# Mutating a nanobody against a Fido domain-containing protein

The target is a bacterial Fido domain-containing protein.

Target sequence: MDGLILYFDVNHAVEVHDWIIENSGGLAGNKDIGQLDSVLDHIQNDLYYPSFEEKLNHLVFSINKFHAFNDGNKRSSLTLGAYLLELNGYDYCVQTFVQGMENIVVDVV

Starting nanobody, numbered sequentially along the chain: QLQLVESGGGLVQAGGSMRLSCAASRNIDGLVVGWHRQAPGKQRELVAKILFGLSYYADSVKGRFTISRDNTKNTVYLQMNSLKVEDTAVYYCAARDIFEPDLYWGQGTQVTVSS

Predicted starting complex, target first:
């Protein structure tokens, strides 16, 4: 079903977040990199997250739930989700993903 | 707004190497930047793209081509090794915001691989 999946690591995730803060404002810095690193590792385990969609949803939800960053968690989670889609050839889904998840992510906070 | 200028194309013998450059008129952080190519009589196809330092490649070029970027120069490179006659095409640099569907296109640079 899901073939070879390309993943980014926590350093890429921090780079994306830093870019978001630089371009849209908010408090710089990271709150819980260890939990983010753990999430990025866990989504690679097909026993827990067998589908790409489950991996994607867990990534986005976890960033917002435990507040991986000092600020910009909603925007970072959506951008990192879009990044995962882009890397794996699902760029045609990005707009739909962002539109569908935007209201859900706000409610979780 | 965003202008993209390709350079580095030309004539090369099969088995040779060539590096293409795409200079952007502004900072390219947060943009999906890539190379597309169009051979005579064929549709334009994605060759490679890069976003935040991770790269995607078409199967036809994997292991032979490498995309990279230099943020200090707002420039993206395509290193093409082990070139084949089938790689002959006009190569276009393209960029877009990850959330936007429309691409900004460069003018293109001709790559011709002779046997």
């Amino acid at each position: 079903m899901d073939g070879l999946i390309l993943y980014f690591d926590v350093n890429h995730a921090v780079e994306v977040h830093d870019w978001i803060i630089e371009n849209s404002g908010g408090l710089a810095g990271n709150k819980d990199i260890g939990q983010l690193d753990s999430v990025l590792d866990h989504i690679q385990n097909d026993l827990y997250y067998p589908s790409f969609e489950e991996k994607l949803n867990h990534l986005v939800f976890s960033i917002n739930k435990f507040h991986a960053f000092n600020d910009g968690n909603k925007r970072s989670s959506l951008t990192l989700g879009a990044y995962l889609l882009e890397l794996n050839g699902y760029d045609y889904c990005v707009q739909t993903f962002v539109q569908g998840m935007e209201n859900i992510v706000v409610d979780v906070v | 707004q965003l202008q993209l200028v390709e350079s580095g194309g030309g004539l090369v013998q099969a088995g040779g190497s060539m590096r293409l450059s795409c200079a952007a008129s502004r900072n390219i952080d947060g943009l999906v930047v890539g190379w597309h190519r169009q051979a005579p009589g064929k549709q334009r196809e994605l060759v490679a793209k890069i976003l935040f330092g991770l790269s995607y490649y078409a199967d036809s070029v994997k292991g032979r081509f490498t995309i990279s970027r230099d943020n200090t120069k707002n420039t993206v490179y395509l290193q093409m090794n082990s070139l084949k006659v089938e790689d002959t095409a006009v190569y276009y640099c393209a960029a877009r915001d990850i959330f936007e569907p429309d691409l900004y296109w460069g003018q293109g640079t001709q790559v011709t691989v002779s046997s």

All structures and outcomes here are computed predictions that no measurement has verified.

## Step 1: G30D and L54K

Judged against the starting design, our first reference, the G30D/L54K variant's predicted hold on the target is looser. In the reference, binder Gly30 in CDR1 only grazes target Trp19, while Leu54 in CDR2 nestles among target Phe8, His12, Tyr83 and Leu87. The variant has no reliable pose, but a charged lysine is probably costly in that largely hydrophobic patch. We keep the starting design.

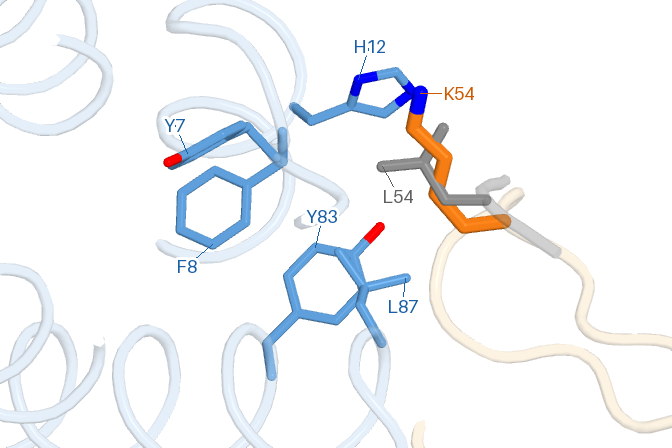
L54K near target Phe8, His12, Tyr83 and Leu87, with the old side chain gray, the new one orange and target residues blue. These views use one predicted model apiece and draw its polar contacts as dashes; only those that persist from model to model count as bonds in the text.

## Step 2: I98F and F99L

The modelled interaction made by the I98F/F99L variant gains strength over the reference. In CDR3, Ile98 rests on target Ala82, whereas Phe98 spans Thr79, Ala82 and Tyr83. Binder Leu99 keeps the backbone hydrogen bond to target Gln95 but gives up Phe99's packing against Thr79, Ala82 and Val98. Binder Arg96 also loses its salt bridge to target Asp91. Moving the ring one position along may cover this helix well enough to repay those losses. This variant becomes the reference.

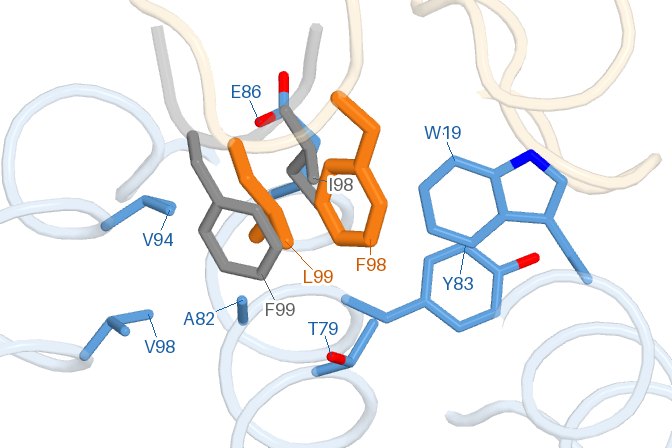
I98F and F99L beside target Thr79, Ala82, Tyr83 and Val98.

## Step 3: F52L and F98M

If we introduce F52L and F98M, we see looser predicted binding. Phe52 in CDR2 lies against target Glu15, Val16, Trp19 and Tyr83, with a backbone hydrogen bond to the last. Leucine retains only Glu15 and Trp19. Binder Met98 contacts target Trp19 and Thr79 but leaves Ala82 and Tyr83. The pose shifts, and despite some new packing elsewhere, binder Lys49 loses its salt bridge and hydrogen bond to target Glu86. The rings may help seat the binder, and we keep both.

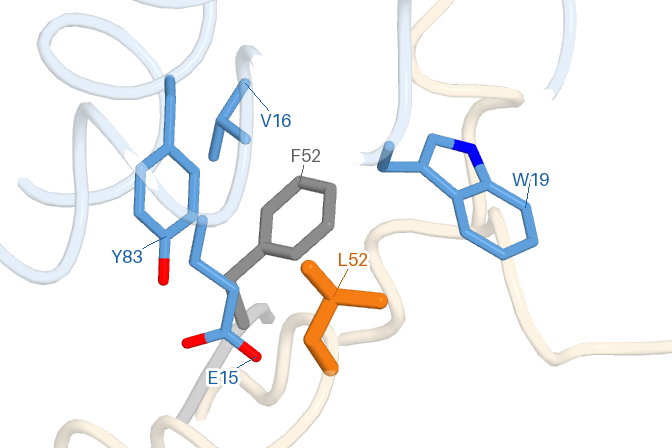
F52L with target Glu15, Val16, Trp19 and Tyr83.

## Step 4: F52Y and R96K

Together, F52Y and R96K are predicted to render the binder far less sticky, so the reference stands. Both look conservative, yet no dependable pose emerges. Tyrosine may push a hydroxyl into the close fit against target Val16, Trp19 and Tyr83, and lysine may not reproduce the salt bridge from Arg96 in CDR3 to target Glu86.

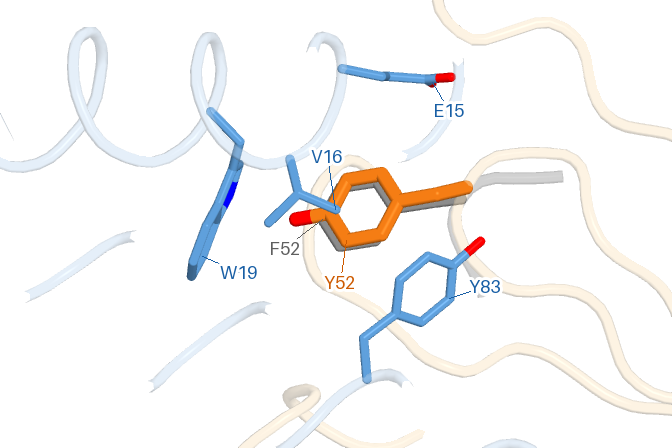
F52Y among target Glu15, Val16, Trp19 and Tyr83.

## Step 5: L51P and L99Q

The L51P/L99Q variant is expected to bind far less tightly than the reference, and we drop it. Leu51 in CDR2 leans on target Tyr83 and Glu86 and makes a backbone hydrogen bond to Tyr83, as binder Leu99 does to target Gln95. The variant cannot be placed with confidence. Proline might distort the CDR2 backbone, though the glutamine could also contribute.

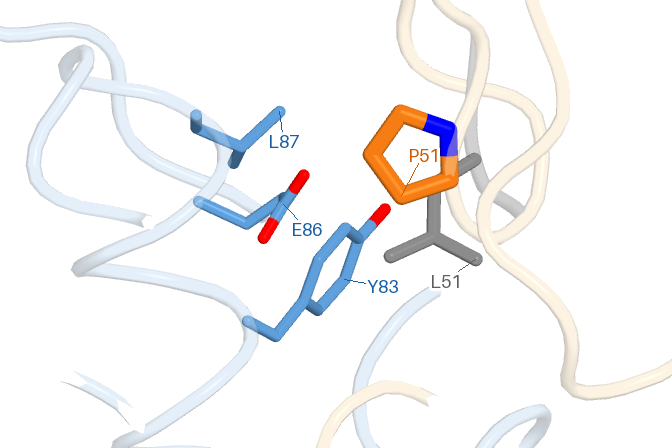
L51P next to target Tyr83, Glu86 and Leu87.

## Step 6: G53S and Y56I

Against the reference, the G53S/Y56I variant's computed hold is firmer. In CDR2, Gly53 has no lasting contact, while Ser53 hydrogen-bonds to target Glu15. Binder Ile56 settles against target Leu87, which Tyr56 only brushes. The polar and hydrophobic gains together seem to outweigh the lost backbone hydrogen bond between binder Phe52 and target Tyr83. Both mutations join the reference.

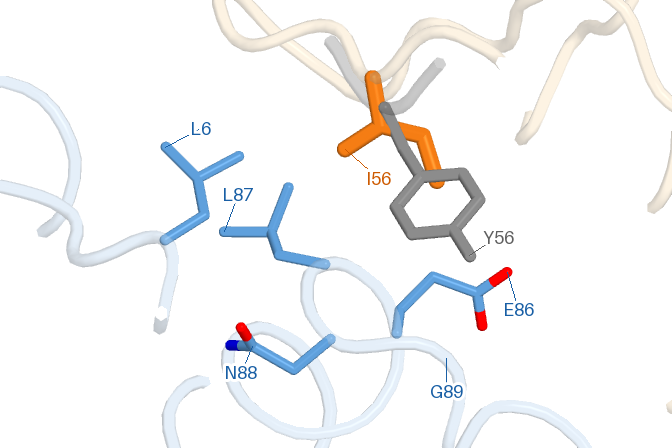
Y56I near target Leu6, Glu86 and Leu87.

## Step 7: L54W and R96L

With L54W and R96L, the modelled interaction loses a great deal of strength, and neither is kept. Without a trustworthy pose, we can only infer why. Tryptophan may be too large for the space binder Leu54 fills between target Phe8, His12, Tyr83 and Leu87, and leucine at binder position 96 cannot form the salt bridge to target Glu86.

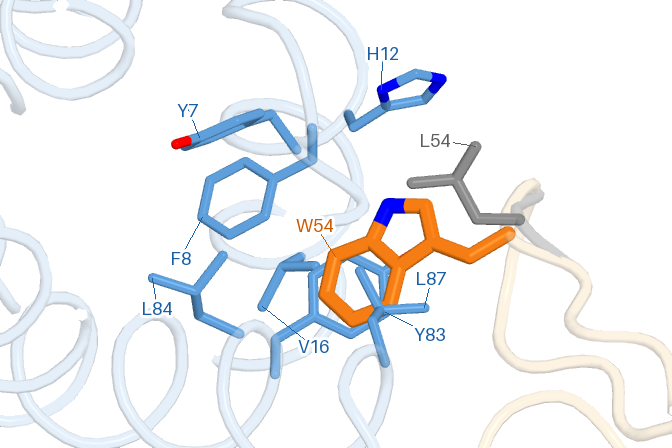
L54W laid onto the earlier design's pose, with target Phe8, His12, Tyr83 and Leu87.

## Step 8: V32R and I56W

Introducing V32R and I56W gives looser predicted binding. In CDR1, Arg32 replaces valine's packing against target Glu86 with a salt bridge, while binder Trp56 hardly reaches target Leu87, the isoleucine's partner. Glu86 already pairs with binder Lys49 and Arg96, so another positive charge may add too little to offset the lost packing. The reference is unchanged.

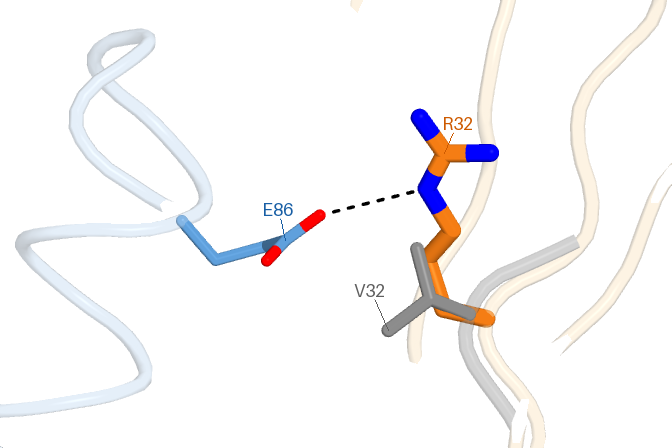
V32R beside target Glu86.

## Step 9: L54T and P101S

L54T and P101S leave the binder less sticky in the prediction. Binder Thr54 still touches target His12, Tyr83 and Leu87 and adds a hydrogen bond to Tyr83, but it lets go of Phe8. Binder Leu51 loses its own backbone bond to Tyr83. In CDR3, Ser101 only skims target Gln95, where proline sits snugly. Small polar side chains seem a poor trade for this packing, and we keep neither.

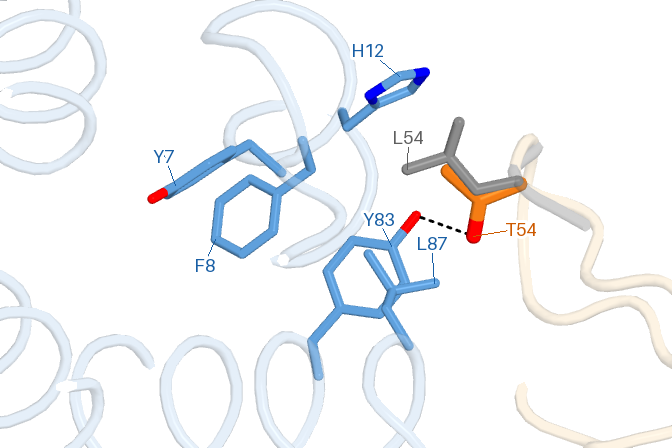
L54T among target Phe8, His12, Tyr83 and Leu87.

## Step 10: D97P and E100T

The D97P/E100T variant is expected to bind more tightly than the reference. Direct contacts do not explain this: before and after, CDR3 position 97 has no stable partner and position 100 merely grazes target Gln95. Binder Phe98 does, however, gain packing against target Trp19. Proline may favor a useful loop shape, or removing two negative charges may help near an acidic target. This is the new reference.

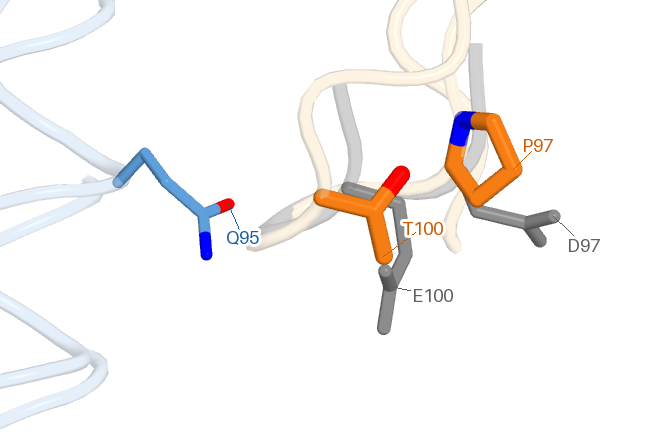
D97P and E100T with target Gln95.

## Step 11: V32Y and R96H

Judged against the reference, the V32Y/R96H variant's predicted hold is far looser. Binder Tyr32 rests on target Glu86 as valine does, but His96 offers Glu86 a hydrogen bond in place of a salt bridge, and binder Lys49 loses its bridge too. Binder Phe52 and Phe98 gain packing against target Glu15 and Glu86, respectively, which apparently cannot replace the charge pairing. We discard both mutations.

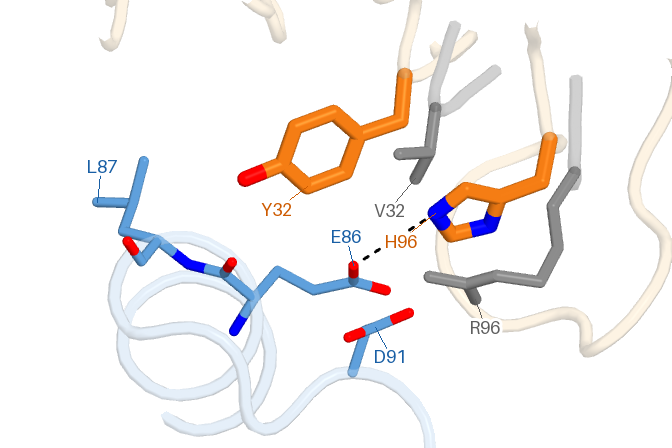
V32Y and R96H near target Glu86, Leu87 and Asp91.

## Step 12: K49R and F52E

The computed interaction of the K49R/F52E variant weakens sharply, so the reference stays. No convincing pose is found. Glutamate probably suits target Val16, Trp19 and Tyr83 poorly compared with the binder's Phe52 ring. Arginine keeps the charge of Lys49 in CDR2 but may not match its grip on both the side chain and backbone of target Glu86.

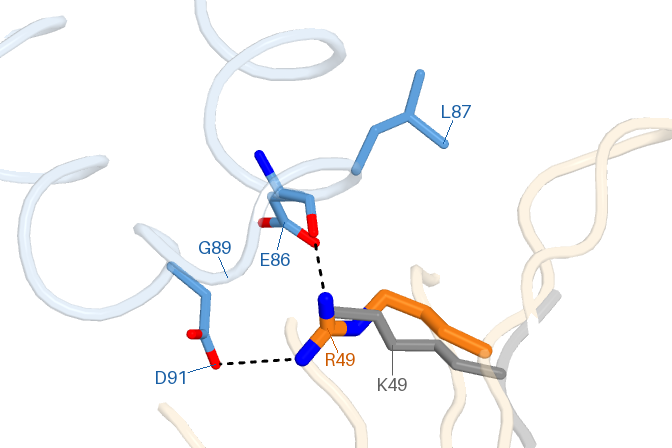
K49R beside target Glu86, Leu87, Gly89 and Asp91.

## Step 13: F52Q and S53R

If we introduce F52Q and S53R, predicted binding is much looser. Binder Gln52 keeps target Trp19 but loses Val16 and Tyr83, while Arg53 turns serine's hydrogen bond with target Glu15 into a salt bridge with packing. Binder Leu51 loses its backbone bond to target Tyr83, and binder Leu54 leaves target Phe8. This loosening of CDR2 seems to outweigh both the new bridge and the relief of a repulsion between binder Asp29 and target Glu22. Neither mutation is kept.

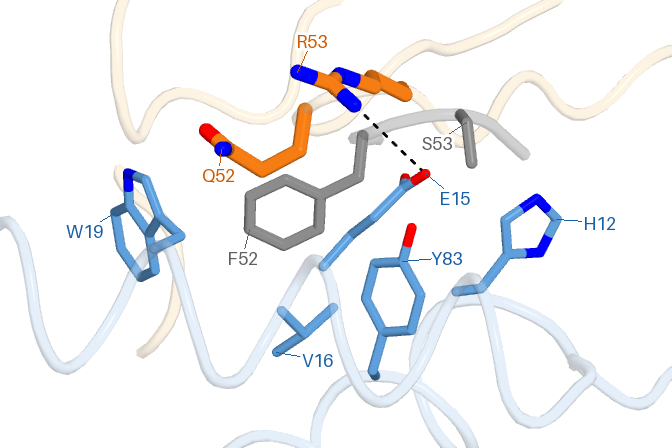
F52Q and S53R with target Glu15, Val16, Trp19 and Tyr83.

## Step 14: S53K and P101E

S53K and P101E render the binder about as sticky as before in the prediction. Binder Lys53 lies along target Glu15 and forms a salt bridge in place of serine's hydrogen bond, and binder Glu101 meets target Gln95 as proline does. The mutations may each be neutral, or they may cancel. Since a positive charge at 53 can be accommodated, F52Q looks the likelier cause of the previous step's loss. The reference remains.

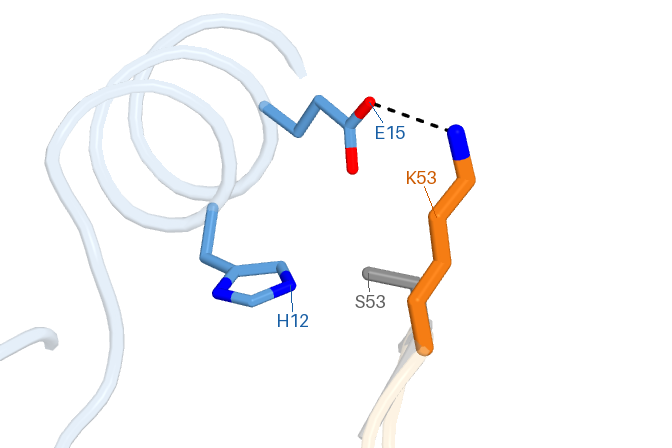
S53K near target His12 and Glu15.

## Step 15: L51E and P101L

The L51E/P101L variant is expected to bind far less tightly, and we set it aside. Its pose is uncertain, but glutamate would put a negative charge where binder Leu51 touches target Tyr83 and the acidic Glu86. Replacing binder Pro101 might also disturb the contact with target Gln95.

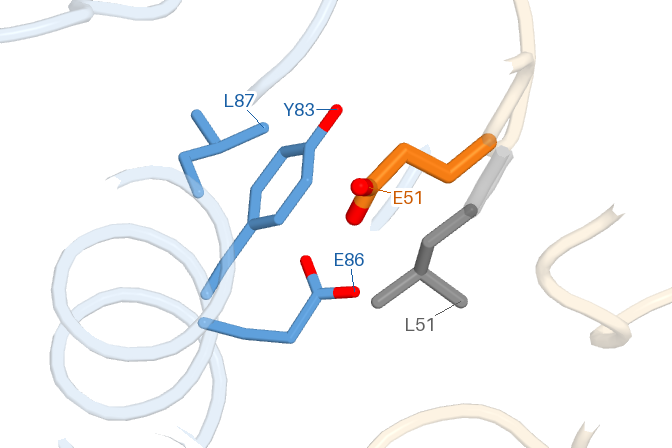
L51E next to target Tyr83, Glu86 and Leu87.

## Step 16: F52E and L99V

Compared with the reference, the F52E/L99V variant's modelled hold is far looser, with no reliable pose. Binder Leu99 only skims target Thr79, Ala82, Val94, Gln95 and Val98, so suspicion falls mainly on swapping the binder's Phe52 ring for a charge against target Val16, Trp19 and Tyr83. We keep the reference.

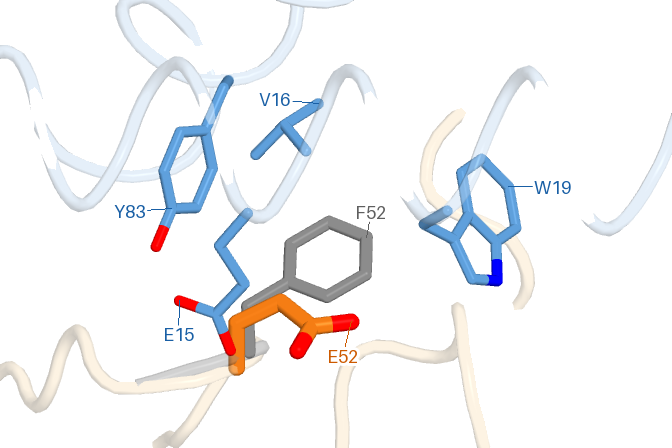
F52E laid onto the earlier design's pose, with target Glu15, Val16, Trp19 and Tyr83.

## The resulting design

The best design comes from step 10 and carries G53S, Y56I, D97P, I98F, F99L and E100T. It is predicted to bind far better than the start, with moderate confidence in its modelled interface.

Final sequence: QLQLVESGGGLVQAGGSMRLSCAASRNIDGLVVGWHRQAPGKQRELVAKILFSLSIYADSVKGRFTISRDNTKNTVYLQMNSLKVEDTAVYYCAARPFLTPDLYWGQGTQVTVSS

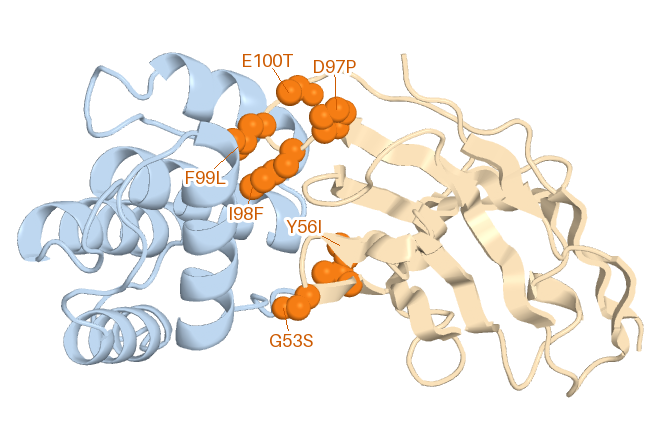
The whole final complex, with the target pale blue, the binder pale orange and side chains that differ from the start as orange spheres.

## What this target wants

The predictions favor a hydrophobic core around target Tyr83: binder Leu51, Phe52 reaching target Val16 and Trp19, and Leu54 reaching target Phe8, His12 and Leu87. Binder Ile56 extends it over target Leu87, and an aromatic ring at binder position 98 covers target Trp19, Thr79 and Ala82. They also favor binder Lys49 and Arg96 paired with target Glu86, a compact Val32 alongside, and a hydrogen-bond donor at binder position 53 for target Glu15. Pro97 with Thr100 suits CDR3, perhaps indirectly.

Because the mutations come in pairs, individual roles remain inferences. Still, the predictions argue against charged or polar side chains at binder positions 51, 52 and 54, proline at 51, a smaller residue at 52, extra bulk at 32, 54 or 56, and replacing Arg96. A new salt bridge or hydrogen bond does not appear to pay when it comes at the cost of core packing.